# Shaping a nanobody against an HMA domain

The target is a protein containing an HMA (heavy-metal-associated) domain, and the sequence here may be just one domain of it. The site covers a helical face and the strand beside it.

Target sequence: MTLALMALKLKVPNIACEDCAAKISNSIHVMEPDAKVDVDVSDKTVTVESAASEESIKQIIVAAGYQIEGY

Starting nanobody: QVQLQESGGGLVQPGGSLRLSCAASGFTVSLYITGWFRQAPGKEREFVAASREFIGETNYADSVKGRFTISTDNAKNTVYLQMNSLNSGDTAVYYCAARIFTRYDVRDEENYKYWGQGTQVTVSS

A model of the two together, with the target as the first chain:
Amino acid sequence: MTLALMALKLKVPNIACEDCAAKISNSIHVMEPDAKVDVDVSDKTVTVESAASEESIKQIIVAAGYQIEGY
Amino acid sequence: QVQLQESGGGLVQPGGSLRLSCAASGFTVSLYITGWFRQAPGKEREFVAASREFIGETNYADSVKGRFTISTDNAKNTVYLQMNSLNSGDTAVYYCAARIFTRYDVRDEENYKYWGQGTQVTVSS
């Protein structure tokens, strides 16, 4: 049985520059090499499709030094 | 604010060598996927080489494997393309590019956000 994956979309208000986006993406891909990561610096959003749990992804982003709105 | 500037192009004889440089500003090259693409007159732009500096991986088009080497000098925030054993098929405008999303298909130019203006390489005898 194949479950449909929903994209996890997170608001990360302290994204300020392209290097921030690169760091977030790199941190996720170290743990989840096959993840799809999209970071929008203007909207300050991170969209992730991964086999990892929502909580795992959030913890990776927080550990990288970024805040998640409502987390 | 993000800028890529290529240099080092020129005229070279077949069998010769040339090193292209890509100076970056506004971002830290070691955090990005960086790559080289080329476009010959009347042809579509094609992938040449890419580096995922963060994880130490490189990828090359089959047509340049063993002849071209991509490398990075992090102190100068610069990416290089060393081109050896050049032939007439290598004549093209070479573009440096960078991307911030790490979907592991580095060959797809549509995913590269930042581009330089290109430097001409001409191989002729």

Numbering is sequential along each chain and follows no antibody scheme. Every structure and every effect on binding described here comes from computation, with nothing measured in the laboratory.

Initially, the nanobody's CDR1 loop meets target E18, D19, A22, K23 and N26. In CDR2, F54 rests on target N26 and V30, while CDR3 reaches target E18 and K36. All swaps are in the nanobody, and each mutant is built from and compared with the best design so far.

## CDR1 and CDR2 beside the helix

What does L31R do, given that leucine lies against target D19 and K23 and hydrogen-bonds through its backbone to N26? It is predicted to diminish binding and is dropped. No reliable pose emerges, but arginine's positive charge may sit poorly beside target K23.

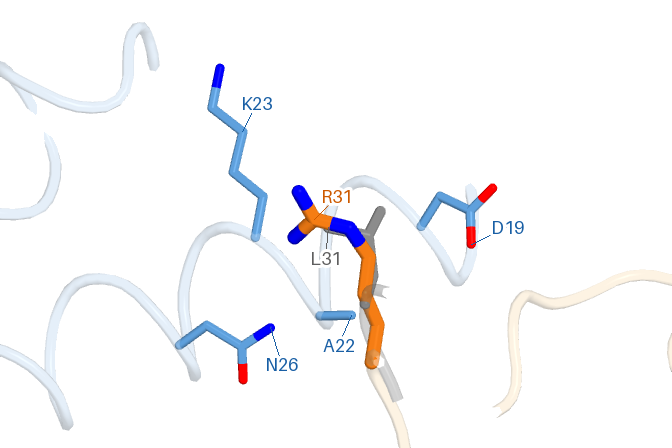
L31R near target D19, A22, K23 and N26, with the old side chain gray, the new one orange and target residues blue. Each close-up shows one of several predicted models, with close polar atoms joined by dashes; a bond that most other predictions lack is treated as absent in the text.

What about R52N, where arginine has no stable contact with the target? Predicted binding is essentially unchanged, so the starting design stays. The mutant's pose is uncertain, though there may simply be little contact to lose.

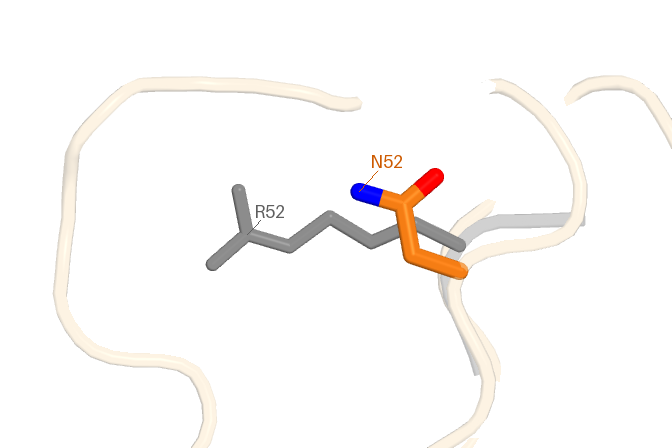
R52N, with no target residue near enough to draw.

Does I55L matter, at another CDR2 position without a lasting contact? It makes no appreciable difference to predicted binding and is not kept. The pose is again unresolved, but these similar side chains may be interchangeable here.

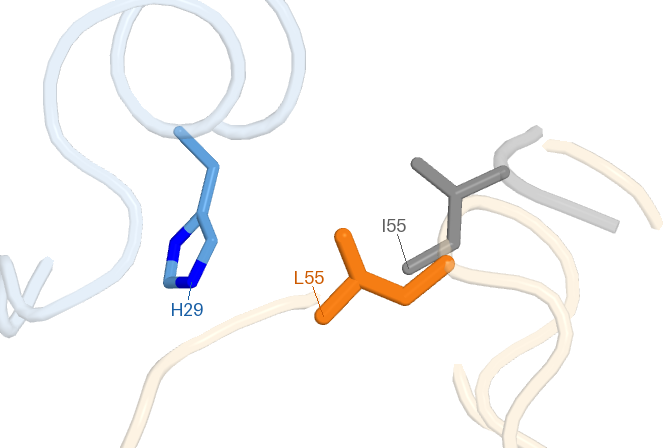
I55L near target H29.

## CDR3 between strand and helix

What follows from R52N+R103G+Y104R, when only R103 of these steadily touches the target, at K36? This mutant is predicted to boost binding, and all three swaps carry forward.

G103 hydrogen-bonds through its backbone to target K36, while R104 lies against K36 and forms a salt bridge with D38. N52 still lacks a steady contact. Nanobody I100 now meets target A22 and V39, and nanobody T102 pairs backbone to backbone with target V37. Glycine's flexibility may let the loop settle along the strand while arginine supplies a complementary charge, but no swap can be credited alone.

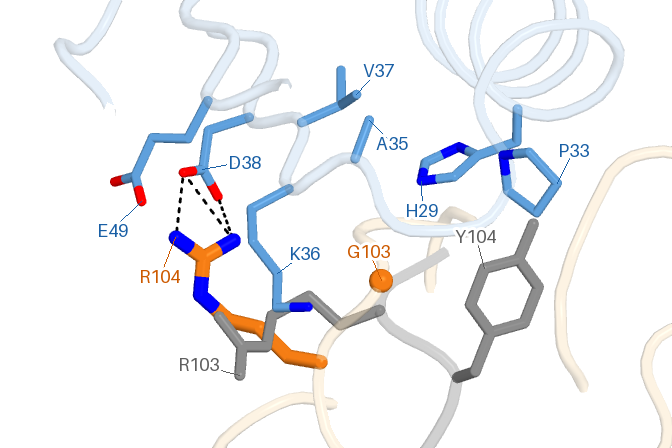
R103G+Y104R near target residues including K36, V37 and D38.

How does F101N fare, where phenylalanine rests on target H29 and its backbone hydrogen-bonds to S25 and H29? A large boost to binding is predicted, and N101 joins the best design so far. Asparagine makes the same contacts, so they do not explain the gain. A smaller, polar side chain may fit more comfortably beside the helix.

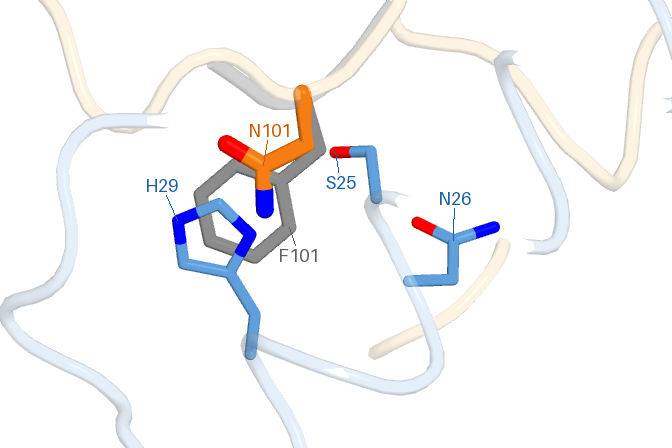
F101N near target S25, N26 and H29.

What happens with I55L+N101Y, when I55 has no steady partner and N101 engages target S25 and H29? The pair is predicted to diminish binding sharply and is discarded. L55 grazes target V30. Y101 still rests on target H29 and keeps the backbone bond to S25, but loses the one to H29. This mutant alone cannot separate the swaps.

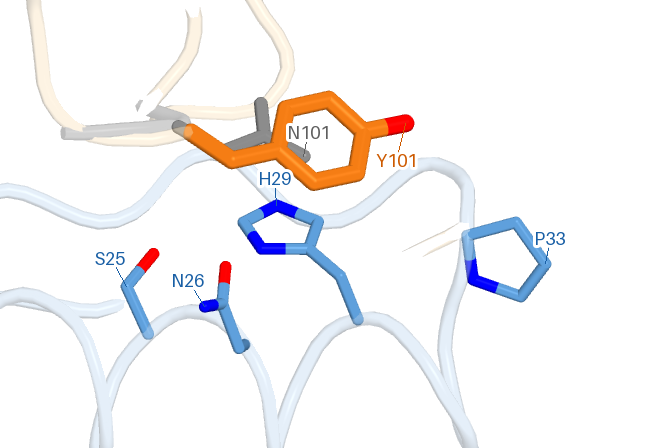
The N101Y swap of I55L+N101Y, near target S25, N26, H29 and P33.

And N101Y alone, starting from those same contacts with target S25 and H29? Predicted binding is greatly diminished, so asparagine stays. Here tyrosine retains the packing and the backbone bonds, which suggests that the cost lies in its bulky ring rather than in a missing bond.

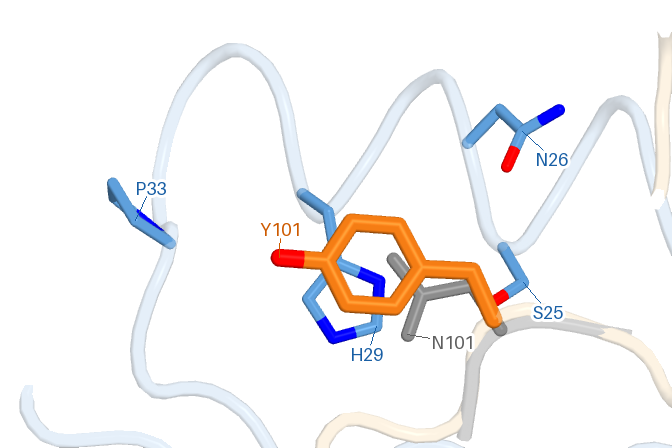
N101Y near target S25, N26, H29 and P33.

What of I55L alone, with isoleucine still lacking a firm contact? Predicted binding holds level, and I55 is retained. Leucine finds no stable partner either, pointing to N101Y as the source of the pair's loss.

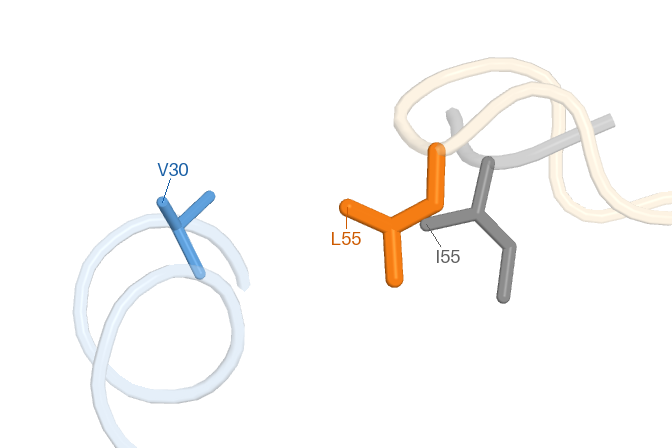
I55L near target V30.

## CDR1 and CDR3 across the site

How does I33V+T102S turn out, when I33 makes no lasting contact and T102 pairs with the backbone of target V37? It is predicted to diminish binding, and neither swap is kept. S102 preserves the pairing and V33 gains no partner, so the contacts leave the loss unexplained. Each swap removes a methyl group, which might loosen the support for the loops.

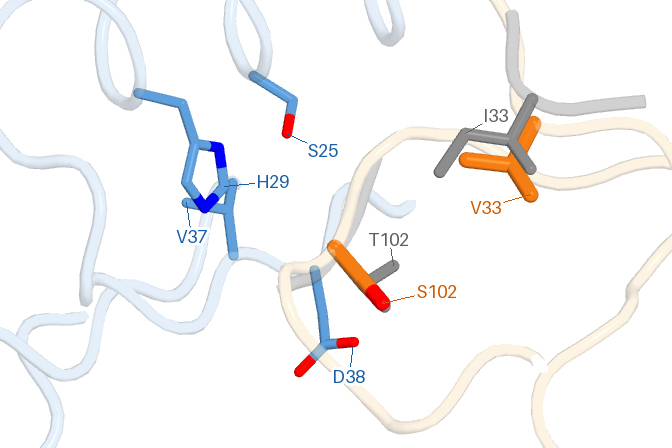
I33V+T102S with target S25, H29, V37 and D38.

What does F27E do, where phenylalanine only brushes target D19? It is predicted to diminish binding severely, so F27 remains. There is no dependable pose to inspect. Glutamate may be repelled by target D19, or the ring may be needed to hold CDR1 in shape.

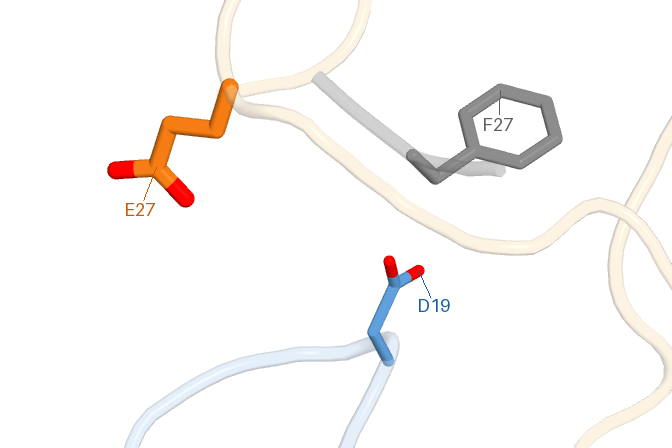
F27E laid onto the earlier design's pose, near target D19.

What comes of N101Y+Y114K, with N101 against target H29 and Y114 touching and hydrogen-bonding to target E18? Modelled binding is much diminished, and the mutant is set aside. Y101 keeps the contacts of asparagine. K114 lies against target E18 and forms a salt bridge with it, while nanobody K113 loses its own. Since N101Y is already costly alone, the effect of Y114K remains unclear.

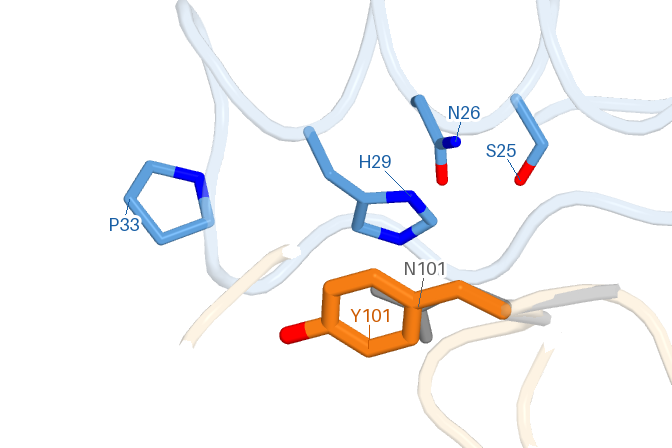
The N101Y swap of N101Y+Y114K, near target S25, N26, H29 and P33.

How about L31I+K113R, where L31 meets target D19, K23 and N26, and K113 forms a salt bridge with target E18? Together they are predicted to boost binding, and both carry forward.

I31 keeps leucine's contacts and adds target A22. R113 only skims target E18 and V39, and nanobody Y32 loses its hydrogen bonds and packing with target D19. A closer fit of isoleucine against the helix might outweigh these losses, though neither swap is tested alone.

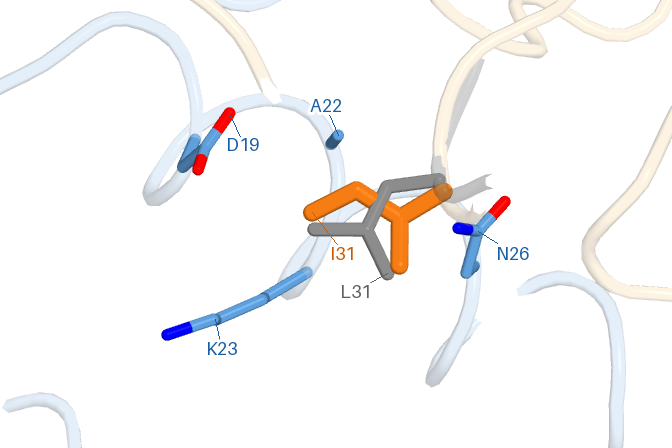
L31I near target D19, A22, K23 and N26.

What results from N101K+G103L, when N101 holds target H29 and G103 now lightly touches target H29, A35 and K36? The mutant is predicted to diminish binding greatly and is dropped. Its pose is uncertain. Lysine may be too long for its place, leucine may restrict a bend that glycine allows, or both.

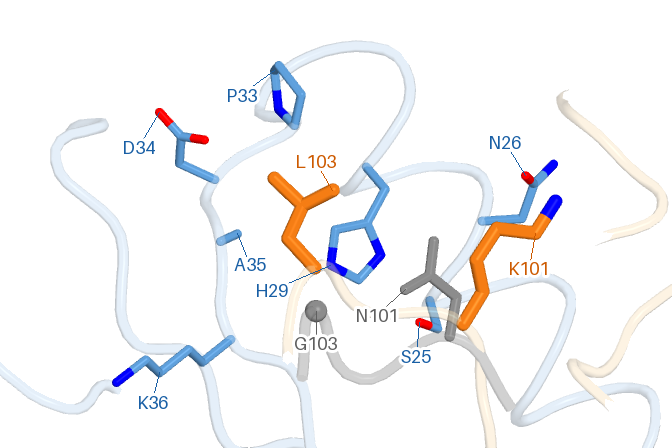
N101K+G103L near target residues including S25, H29, A35 and K36.

What is the effect of Y32Q, where tyrosine lies against target E18 and A22 and hydrogen-bonds to the E18 backbone? Computed binding diminishes steeply, so Y32 stays. No trustworthy pose is available, but glutamine, although able to hydrogen-bond, probably cannot replace the ring's broad packing surface.

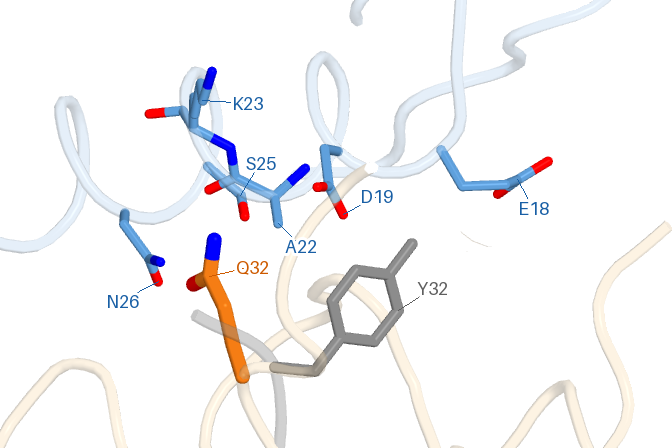
Y32Q laid onto the earlier design's pose, near target residues including E18, D19 and A22.

How does F27Y+T102Q+Y114H fare? Beforehand, F27 grazes target E18 and D19, while T102 and Y114 touch and hydrogen-bond to target V37 and E18, respectively. The combination is predicted to diminish binding heavily, and none of it is kept. The mutant cannot be placed reliably, and any of its swaps could disturb the fit.

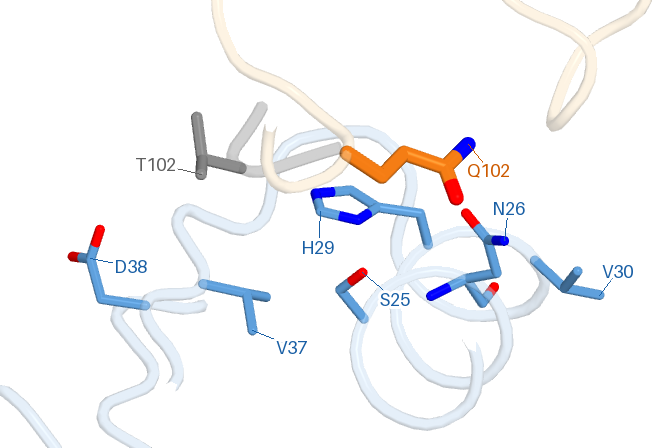
T102Q laid onto the earlier design's pose, near target residues including S25, H29 and V37.

What does N101I do, where asparagine rests on target H29 and bonds to it through the backbone? It is predicted to diminish binding strongly and is rejected. I101 still touches target H29, but its backbone bond goes to S25, and nanobody Y32 regains its contacts with target D19. These shifts do not readily explain the loss. Like the aromatic rings, isoleucine may be too bulky or too nonpolar here.

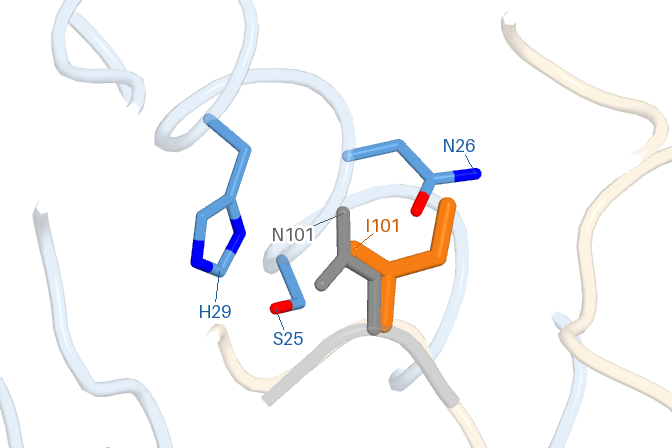
N101I near target S25, N26 and H29.

## The whole interface

The best design overall carries L31I+R52N+F101N+R103G+Y104R+K113R and is predicted to bind far better than the start, with a confidently modelled interface.

Final nanobody: QVQLQESGGGLVQPGGSLRLSCAASGFTVSIYITGWFRQAPGKEREFVAASNEFIGETNYADSVKGRFTISTDNAKNTVYLQMNSLNSGDTAVYYCAARINTGRDVRDEENYRYWGQGTQVTVSS

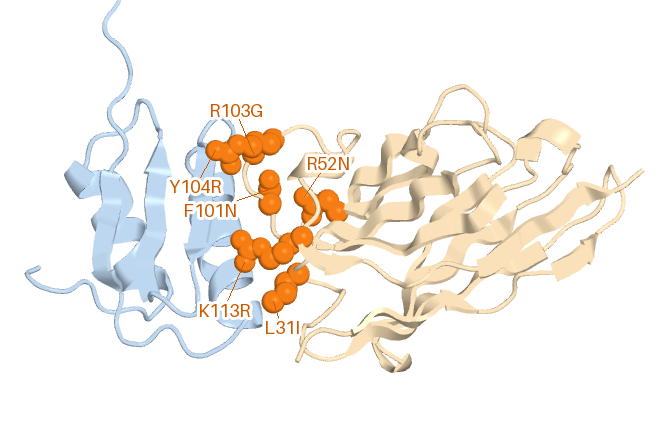
The final complex, with the target pale blue, the nanobody pale orange and side chains that differ from the start as orange spheres.

Along the helix, the predictions favor close packing edged with hydrogen bonds. Nonpolar I31 covers target D19, A22 and K23, aromatic Y32 covers target E18 and A22, and F54 covers target N26 and V30. The hydroxyl-bearing T28 and Y114 bond to target D19 and E18, respectively, and framework V2 also rests on target E18.

In CDR3, the clearest predicted preference is for small, polar N101 beside target H29. The favored loop also sets hydrophobic I100 against target A21, A22 and V39, pairs T102 with the backbone of target V37, and follows flexible G103 with a positive R104 facing target D38. Support for those last two comes only from combined swaps.

The predictions argue against arginine at nanobody position 31, glutamate in place of F27, glutamine in place of Y32, and bulky or hydrophobic side chains at 101, even when the contacts appear to survive.